The target is a bacterial protein of the thermonuclease family, and the binder is a nanobody. The site is a mostly helical surface with a loop alongside it, where hydrophobic side chains lie among charged and polar ones. All structures and outcomes here are computed, so every statement about binding is a prediction from a modeled interface, not a measurement.

Target sequence: MDEFLYHYEARLVSVYDGDTIRVDLSLGFNIWQLNKPIRLYGIDTPELRGVEREQGLVVRDIVEQRLRQADRLIIETHKDSTGKYGRLLGTVHYRVAEQWHNLNQELLDEGLAAAYLE

Starting nanobody sequence: QVQLVETGGGLVQAGGSLRLSCAASGSTSSLIFMGWFRQAPGKEREFVATIELRKGIPYYADSVKGRFTISRDNGKNMVYLQMHSLKPEDTAIYYCAAAEYDRAIGAMRFKYWGQGTQVTVSS

Structure prediction before any mutation:
Amino acid sequence: MDEFLYHYEARLVSVYDGDTIRVDLSLGFNIWQLNKPIRLYGIDTPELRGVEREQGLVVRDIVEQRLRQADRLIIETHKDSTGKYGRLLGTVHYRVAEQWHNLNQELLDEGLAAAYLE
Amino acid sequence: QVQLVETGGGLVQAGGSLRLSCAASGSTSSLIFMGWFRQAPGKEREFVATIELRKGIPYYADSVKGRFTISRDNGKNMVYLQMHSLKPEDTAIYYCAAAEYDRAIGAMRFKYWGQGTQVTVSS
Repeated sequence: MDEFLYHYEARLVSVYDGDTIRVDLSLGFNIWQLNKPIRLYGIDTPELRGVEREQGLVVRDIVEQRLRQADRLIIETHKDSTGKYGRLLGTVHYRVAEQWHNLNQELLDEGLAAAYLE
Repeated sequence: QVQLVETGGGLVQAGGSLRLSCAASGSTSSLIFMGWFRQAPGKEREFVATIELRKGIPYYADSVKGRFTISRDNGKNMVYLQMHSLKPEDTAIYYCAAAEYDRAIGAMRFKYWGQGTQVTVSS
């Protein structure tokens, strides 16, 4: 009975790193939660410090470029709704040229993120 | 093994243009990204531009968008950085770098780096 997934229209505010973004979330009825941190569910991108820094910088800028080009964003929230530090866990869907893309899956498929087991 | 060699650095006046080239040799079929990083004196190395090699999709740091263009040879062993509207803050050593999948981390890693080429933009 675990078939209810919540999808929320969003606007990009900022990209912190390859697997953490901030968005304004639409709750419907013209109500918005502003500047909400979203952790990309199921993946781990390189850190912005230390030995992974160069990869992290590239992945962050790839994420930003793709999401800034989108005319629509939808956050599919995971039903276990909190990650570490209270962020919403989500799958980020973005639309470019009338086609929808799953950002989480793209990052995995392209070797830009590792699978996060948990 | 992959070896990367940069060419095309030099001294240029502000507002000028310069084209960097990077030749890759060795076992290049495993590469998935090639690109450019730069490091100015006293600063950390920063991302400039990269190109995904299979589809040719370019990505740029915000500081260079609209001024720099990364491209590749159809043979996939050469990558170019065309720099226009150069500013004194673009002065740095520019490094070519290439990434392949790293099984140990389950993601790509920039494993191969050139020696760097100096770009100096005078006012």

Residues are numbered sequentially along each chain, without an antibody numbering scheme. At the start, the binder's framework residues Phe37 and Phe47 and CDR3 residues Met108 and Phe110 surround target Val58. Phe33 in CDR1 and Tyr59 in CDR2 rest against target Ile62, while framework Glu44 forms a salt bridge with target Arg53. Each design is made from the best design so far and compared with it.

What does F110Y do in CDR3? Predicted affinity falls sharply. Binder Phe110 lies against target Gln55 and Val58, and with tyrosine there the nanobody cannot be placed reliably. The only addition is a hydroxyl, which may be hard to accommodate near the valine without a hydrogen-bond partner.

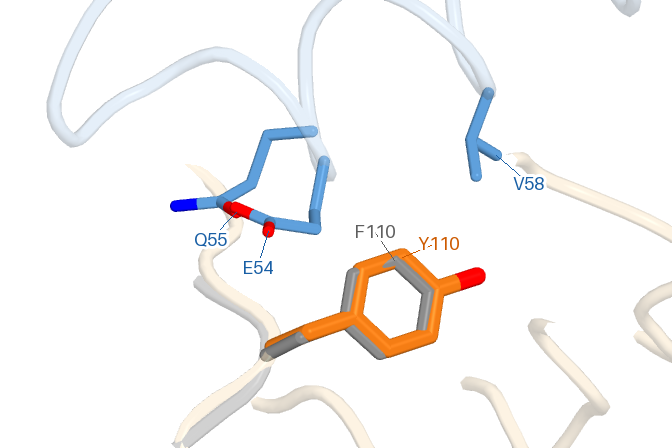
F110Y on the earlier pose, with the old side chain gray, the new one orange and target Glu54, Gln55 and Val58 blue. These views use one predicted model apiece and draw its polar contacts as dashes; a bond that most other predictions lack is treated as absent in the text.

How does Y59R fare in CDR2? It brings a large decrease in predicted affinity. Binder Tyr59 contacts target Ile62 and Gln65 and hydrogen-bonds to Arg66. The mutant has no dependable pose, but arginine would plausibly give up the ring's packing and put a positive charge beside that target arginine.

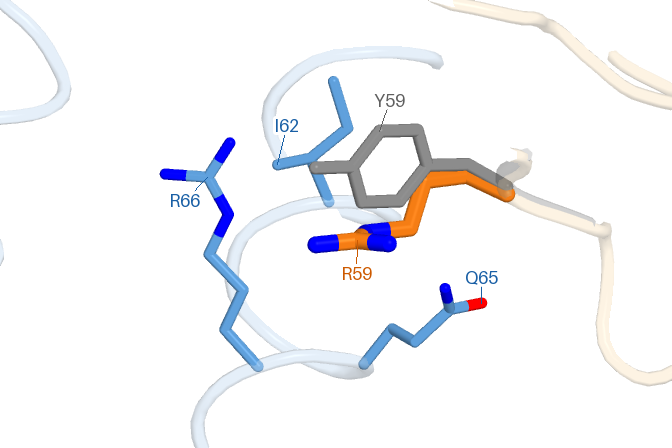
Y59R on the earlier pose, beside target Ile62, Gln65 and Arg66.

What follows from I32L+G56D? Predicted affinity rises, and both mutations are carried forward. In CDR1, residue 32 only grazes target Glu110, whether it is isoleucine or leucine. In CDR2, neither glycine nor aspartate at 56 keeps a contact with the target. The contacts do not explain the gain, and neither mutation can be credited alone.

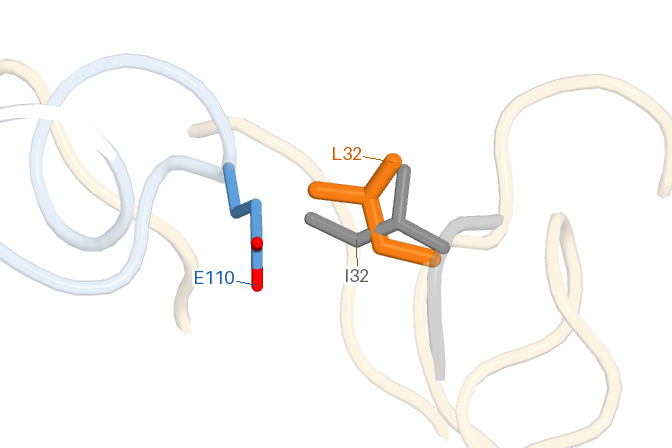
I32L near target Glu110.

What happens when G106N+R109N puts two asparagines into CDR3? Predicted affinity decreases greatly. Binder Gly106 just brushes target Ala113 and Ala114, while Arg109 leans on target Gln55. No trustworthy arrangement emerges after the change. The loop may need glycine's backbone freedom, arginine's long side chain, or both.

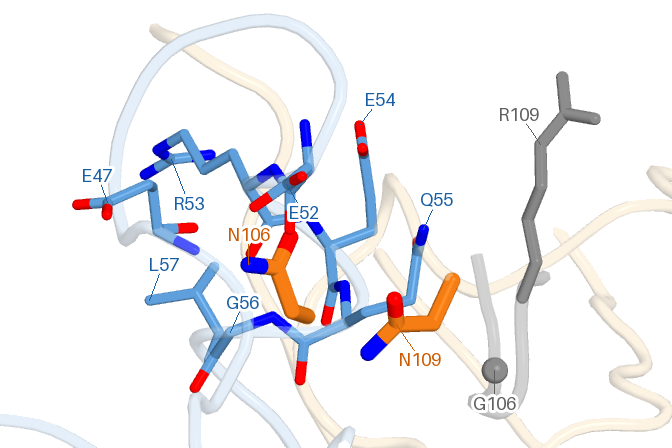
G106N+R109N on the earlier pose, with target Glu47 and Glu52 through Leu57.

How does the interface respond to M108T+F110L? Predicted affinity falls steeply, and the binder shifts. In CDR3, Met108 packs against target Gln55, Val58, Gly111 and Leu112. Threonine loses that packing, although it keeps the backbone hydrogen bond with Gly111 and adds hydrogen bonds to Gly111 and Gln55. Binder Leu110 contacts target Glu54 and makes a backbone hydrogen bond to Gln55, but lacks phenylalanine's packing against Gln55 and Val58. The new polar contacts apparently cannot make up for the lost hydrophobic cover.

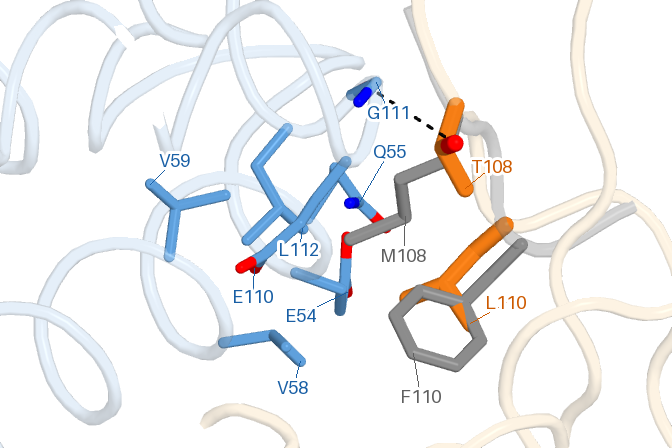
M108T+F110L among target Glu54, Gln55, Val58, Gly111 and Leu112.

What is the effect of G106M+R109A? There is a large fall in predicted affinity, and the binder's placement becomes uncertain. Methionine adds bulk where CDR3 skims target Ala113 and Ala114, and alanine removes most of the side chain that meets target Gln55. As with the asparagine pair, either mutation could be responsible.

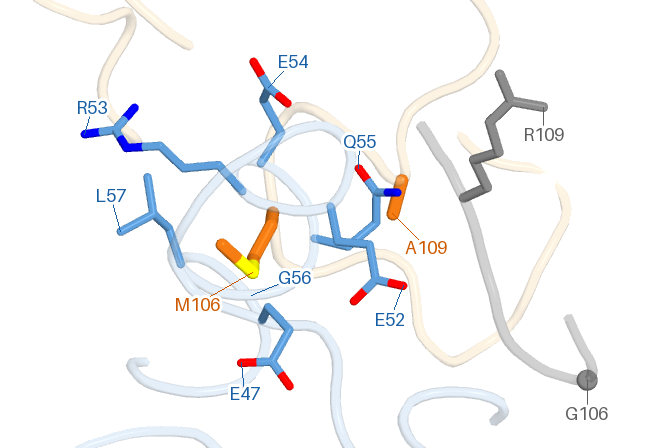
G106M+R109A on the earlier pose, with target Glu47 and Glu52 through Leu57.

What does M108F change? Predicted affinity stays about level, so methionine is retained. Binder Phe108 still packs against target Gln55, Val58 and Leu112, trades packing on Gly111 for Val59, and preserves the backbone hydrogen bond with Gly111. Binder Phe110 gains contacts with target Glu54 and Gln55, but Phe37 leaves target Val58, and binder Lys55 approaches the like charge of target Arg66. These changes may offset one another, and position 108 seems to accept either large hydrophobic side chain.

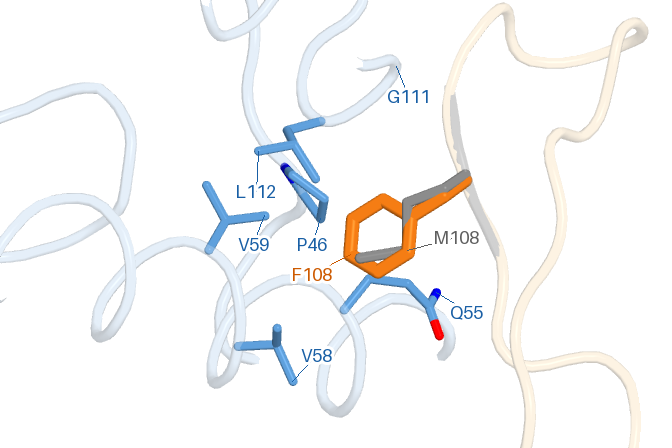
M108F with target Pro46, Gln55, Val58, Val59, Gly111 and Leu112.

Where does T50E+A107P lead? Predicted affinity decreases by a wide margin. Thr50 in CDR2 lightly touches target Val58, and Ala107 in CDR3 sits against target Ala113. Without a reliable pose for the mutant, the cause is open: glutamate could bring charge into a hydrophobic region, or proline could restrict the loop's backbone.

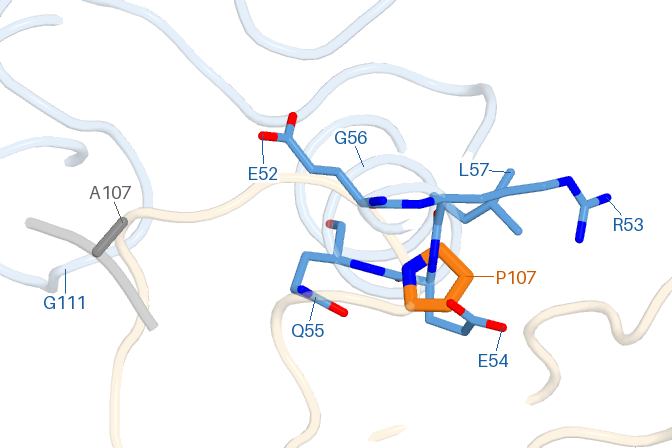
A107P on the earlier pose, with target Glu52 through Leu57 and Gly111.

What comes of Y101S in CDR3? Predicted affinity falls a long way. Neither tyrosine nor serine holds a steady contact with the target in this comparison, so direct contacts do not account for the result. One possibility is that the aromatic ring supports the shape of CDR3.

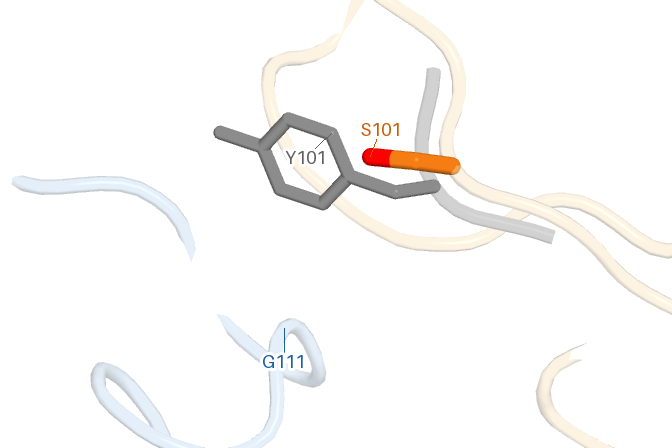
Y101S near target Gly111.

How does Y59R+G106T compare? Predicted affinity again decreases sharply, with no credible placement of the binder. The design removes the CDR2 tyrosine that meets target Ile62, Gln65 and Arg66, and replaces the CDR3 glycine beside target Ala113 and Ala114. Y59R is already costly alone in the starting design, so this says little about threonine except that it offers no rescue.

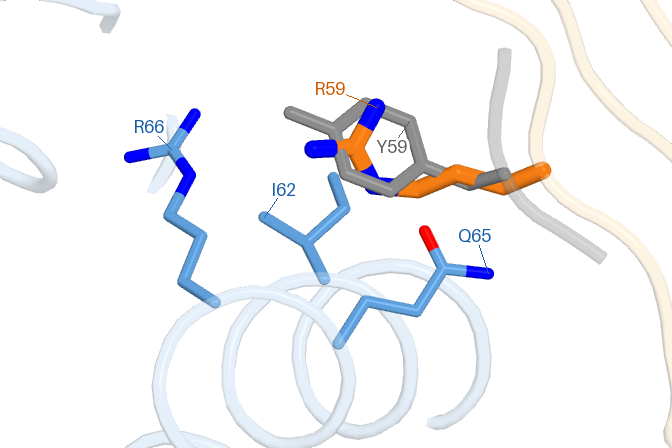
Y59R with target Ile62, Gln65 and Arg66.

What about Y59W+M108S? The decrease in predicted affinity is large, and the new contacts cannot be assigned with confidence. Tryptophan keeps binder position 59 aromatic, but is bulkier and may not reproduce tyrosine's hydrogen bond to target Arg66. Serine at 108 is probably too small and polar to cover target Val58 and Leu112. The two effects cannot be separated here.

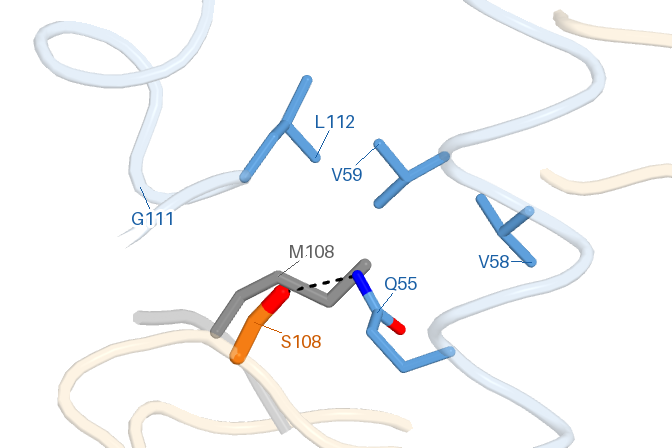
M108S with target Gln55, Val58, Val59, Gly111 and Leu112.

What results from L32V+P58S? Predicted affinity falls heavily, and the binder adopts a different pose. In CDR1, Leu32 scarcely reaches target Glu110, whereas Val32 lies against target Tyr6, outside the original site. In CDR2, Pro58 makes a backbone hydrogen bond to target Gln65, while serine has no lasting contact. Proline's rigidity may help position CDR2, though the valine could also contribute to the loss.

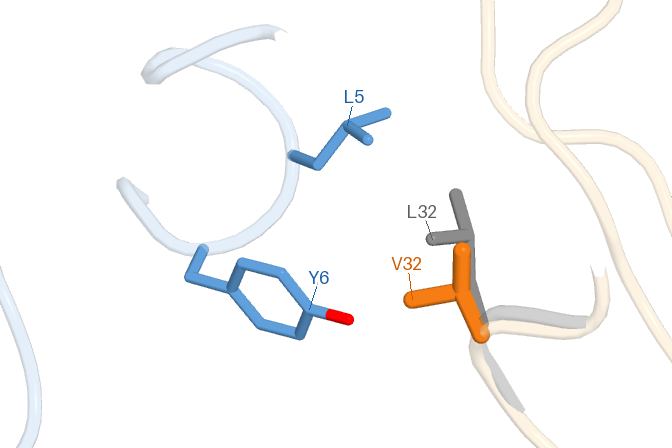
L32V near target Leu5 and Tyr6, with the old binder laid onto the new pose.

How does F33L+R109W turn out? Predicted affinity decreases. In CDR1, Phe33 packs against target Ile62 and Leu112, but leucine makes only glancing contact with Val58 and Leu112. In CDR3, Trp109 keeps arginine's contact with target Gln55 and extends to Val51 and Glu52. Elsewhere, the binder's own Glu52 gains a salt bridge with target Arg66, and Met108 loses contact with target Val58. The lost hydrophobic packing may outweigh these additions, although neither mutation is tested alone.

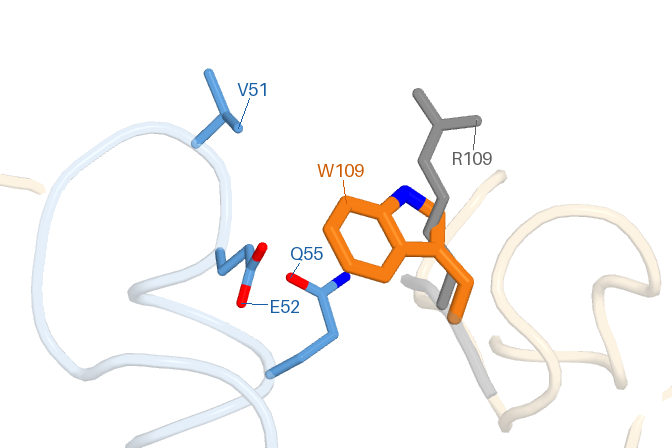
R109W beside target Val51, Glu52 and Gln55.

What does I105L do in CDR3? Predicted affinity increases, making this the best design so far. Binder Ile105 barely reaches target Ala114, while leucine settles against target Glu52. Binder Phe110 also gains a backbone hydrogen bond to target Gln55. Since the two side chains are isomers, the benefit probably comes from shape, with leucine's branching better suited to the nonpolar part of the glutamate.

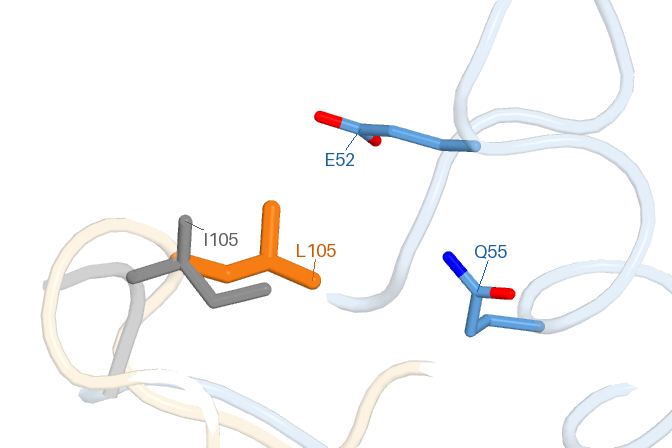
I105L beside target Glu52 and Gln55.

What happens with A107F, in the same loop? Predicted affinity rises, and the mutation is kept. Binder Ala107 packs only against target Ala113, whereas phenylalanine also reaches Pro46, Glu52 and Leu112. Neighboring Met108 gives up its packing against target Gly111. The ring appears to cover a largely nonpolar patch beyond alanine's reach, more than repaying that loss.

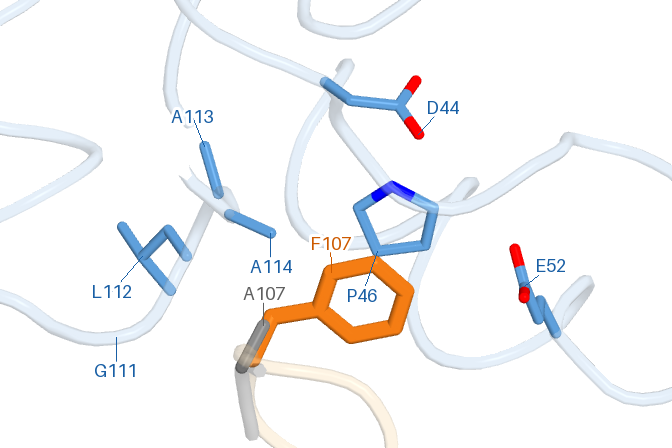
A107F among target Pro46, Glu52, Leu112 and Ala113.

How does the design respond to A99S? Predicted affinity is essentially unchanged, and alanine stays. This position near the start of CDR3 makes no persistent contact with the target in either form, which is consistent with an added hydroxyl having little effect.

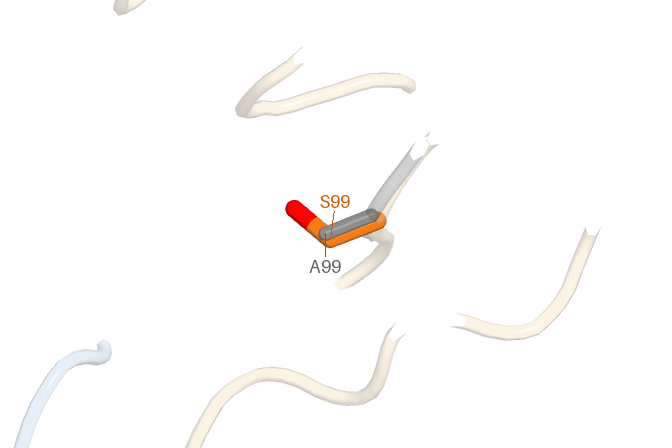
A99S, with no target residue close enough to be drawn.

What is the effect of F107S? Predicted affinity falls, so phenylalanine remains. Binder Ser107 keeps the contact with target Ala113 but loses Pro46, Glu52 and Leu112. Binder Leu105 picks up packing against target Glu52, evidently without compensating. Both alanine and serine trail phenylalanine, supporting the inference that this patch rewards a large hydrophobic side chain.

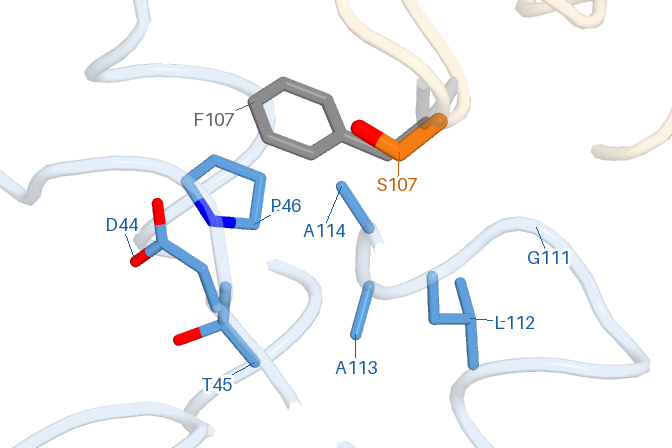
F107S with target Asp44 through Pro46 and Gly111 through Ala114.

The best design overall carries I32L+G56D+I105L+A107F. Its predicted affinity is far higher than that of the starting nanobody, and its interface is modeled with confidence.

Final nanobody sequence: QVQLVETGGGLVQAGGSLRLSCAASGSTSSLLFMGWFRQAPGKEREFVATIELRKDIPYYADSVKGRFTISRDNGKNMVYLQMHSLKPEDTAIYYCAAAEYDRALGFMRFKYWGQGTQVTVSS

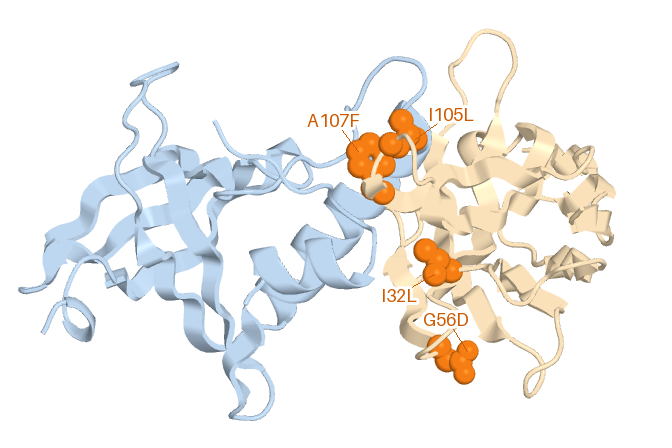
The whole final complex, with the target pale blue, the binder pale orange and the side chains that differ from the start as orange spheres.

Against this target, the predictions favor large hydrophobic side chains over target Val58, Ile62 and Leu112, with coverage extending to Pro46 and Ala113. In the binder's CDR3, that means phenylalanine at 107, methionine or phenylalanine at 108 with its backbone bonded to target Gly111, and phenylalanine in preference to tyrosine at 110. Leucine is favored over isoleucine at 105. Tyrosine is strongly favored over serine at 101, and in the final complex it rests against target Gly111.

Outside CDR3, binder Phe33 spans target Ile62 and Leu112, and binder Tyr59 combines ring packing with a hydrogen bond to target Arg66. Framework Phe37, Phe47 and Trp113 add aromatic contacts, and framework Glu44 and Arg45 engage target Arg53, though no mutation tests these positions. Binder Leu32 and Asp56 are favored as a pair, for reasons the contacts do not reveal.

The predictions argue against arginine at binder position 59, a small side chain at 107, and giving up hydrophobic packing for extra hydrogen bonds. Small polar residues at 108 and replacements of binder Phe33, Thr50, Pro58, Gly106 or Arg109 also call for caution, although that evidence comes only from paired mutations.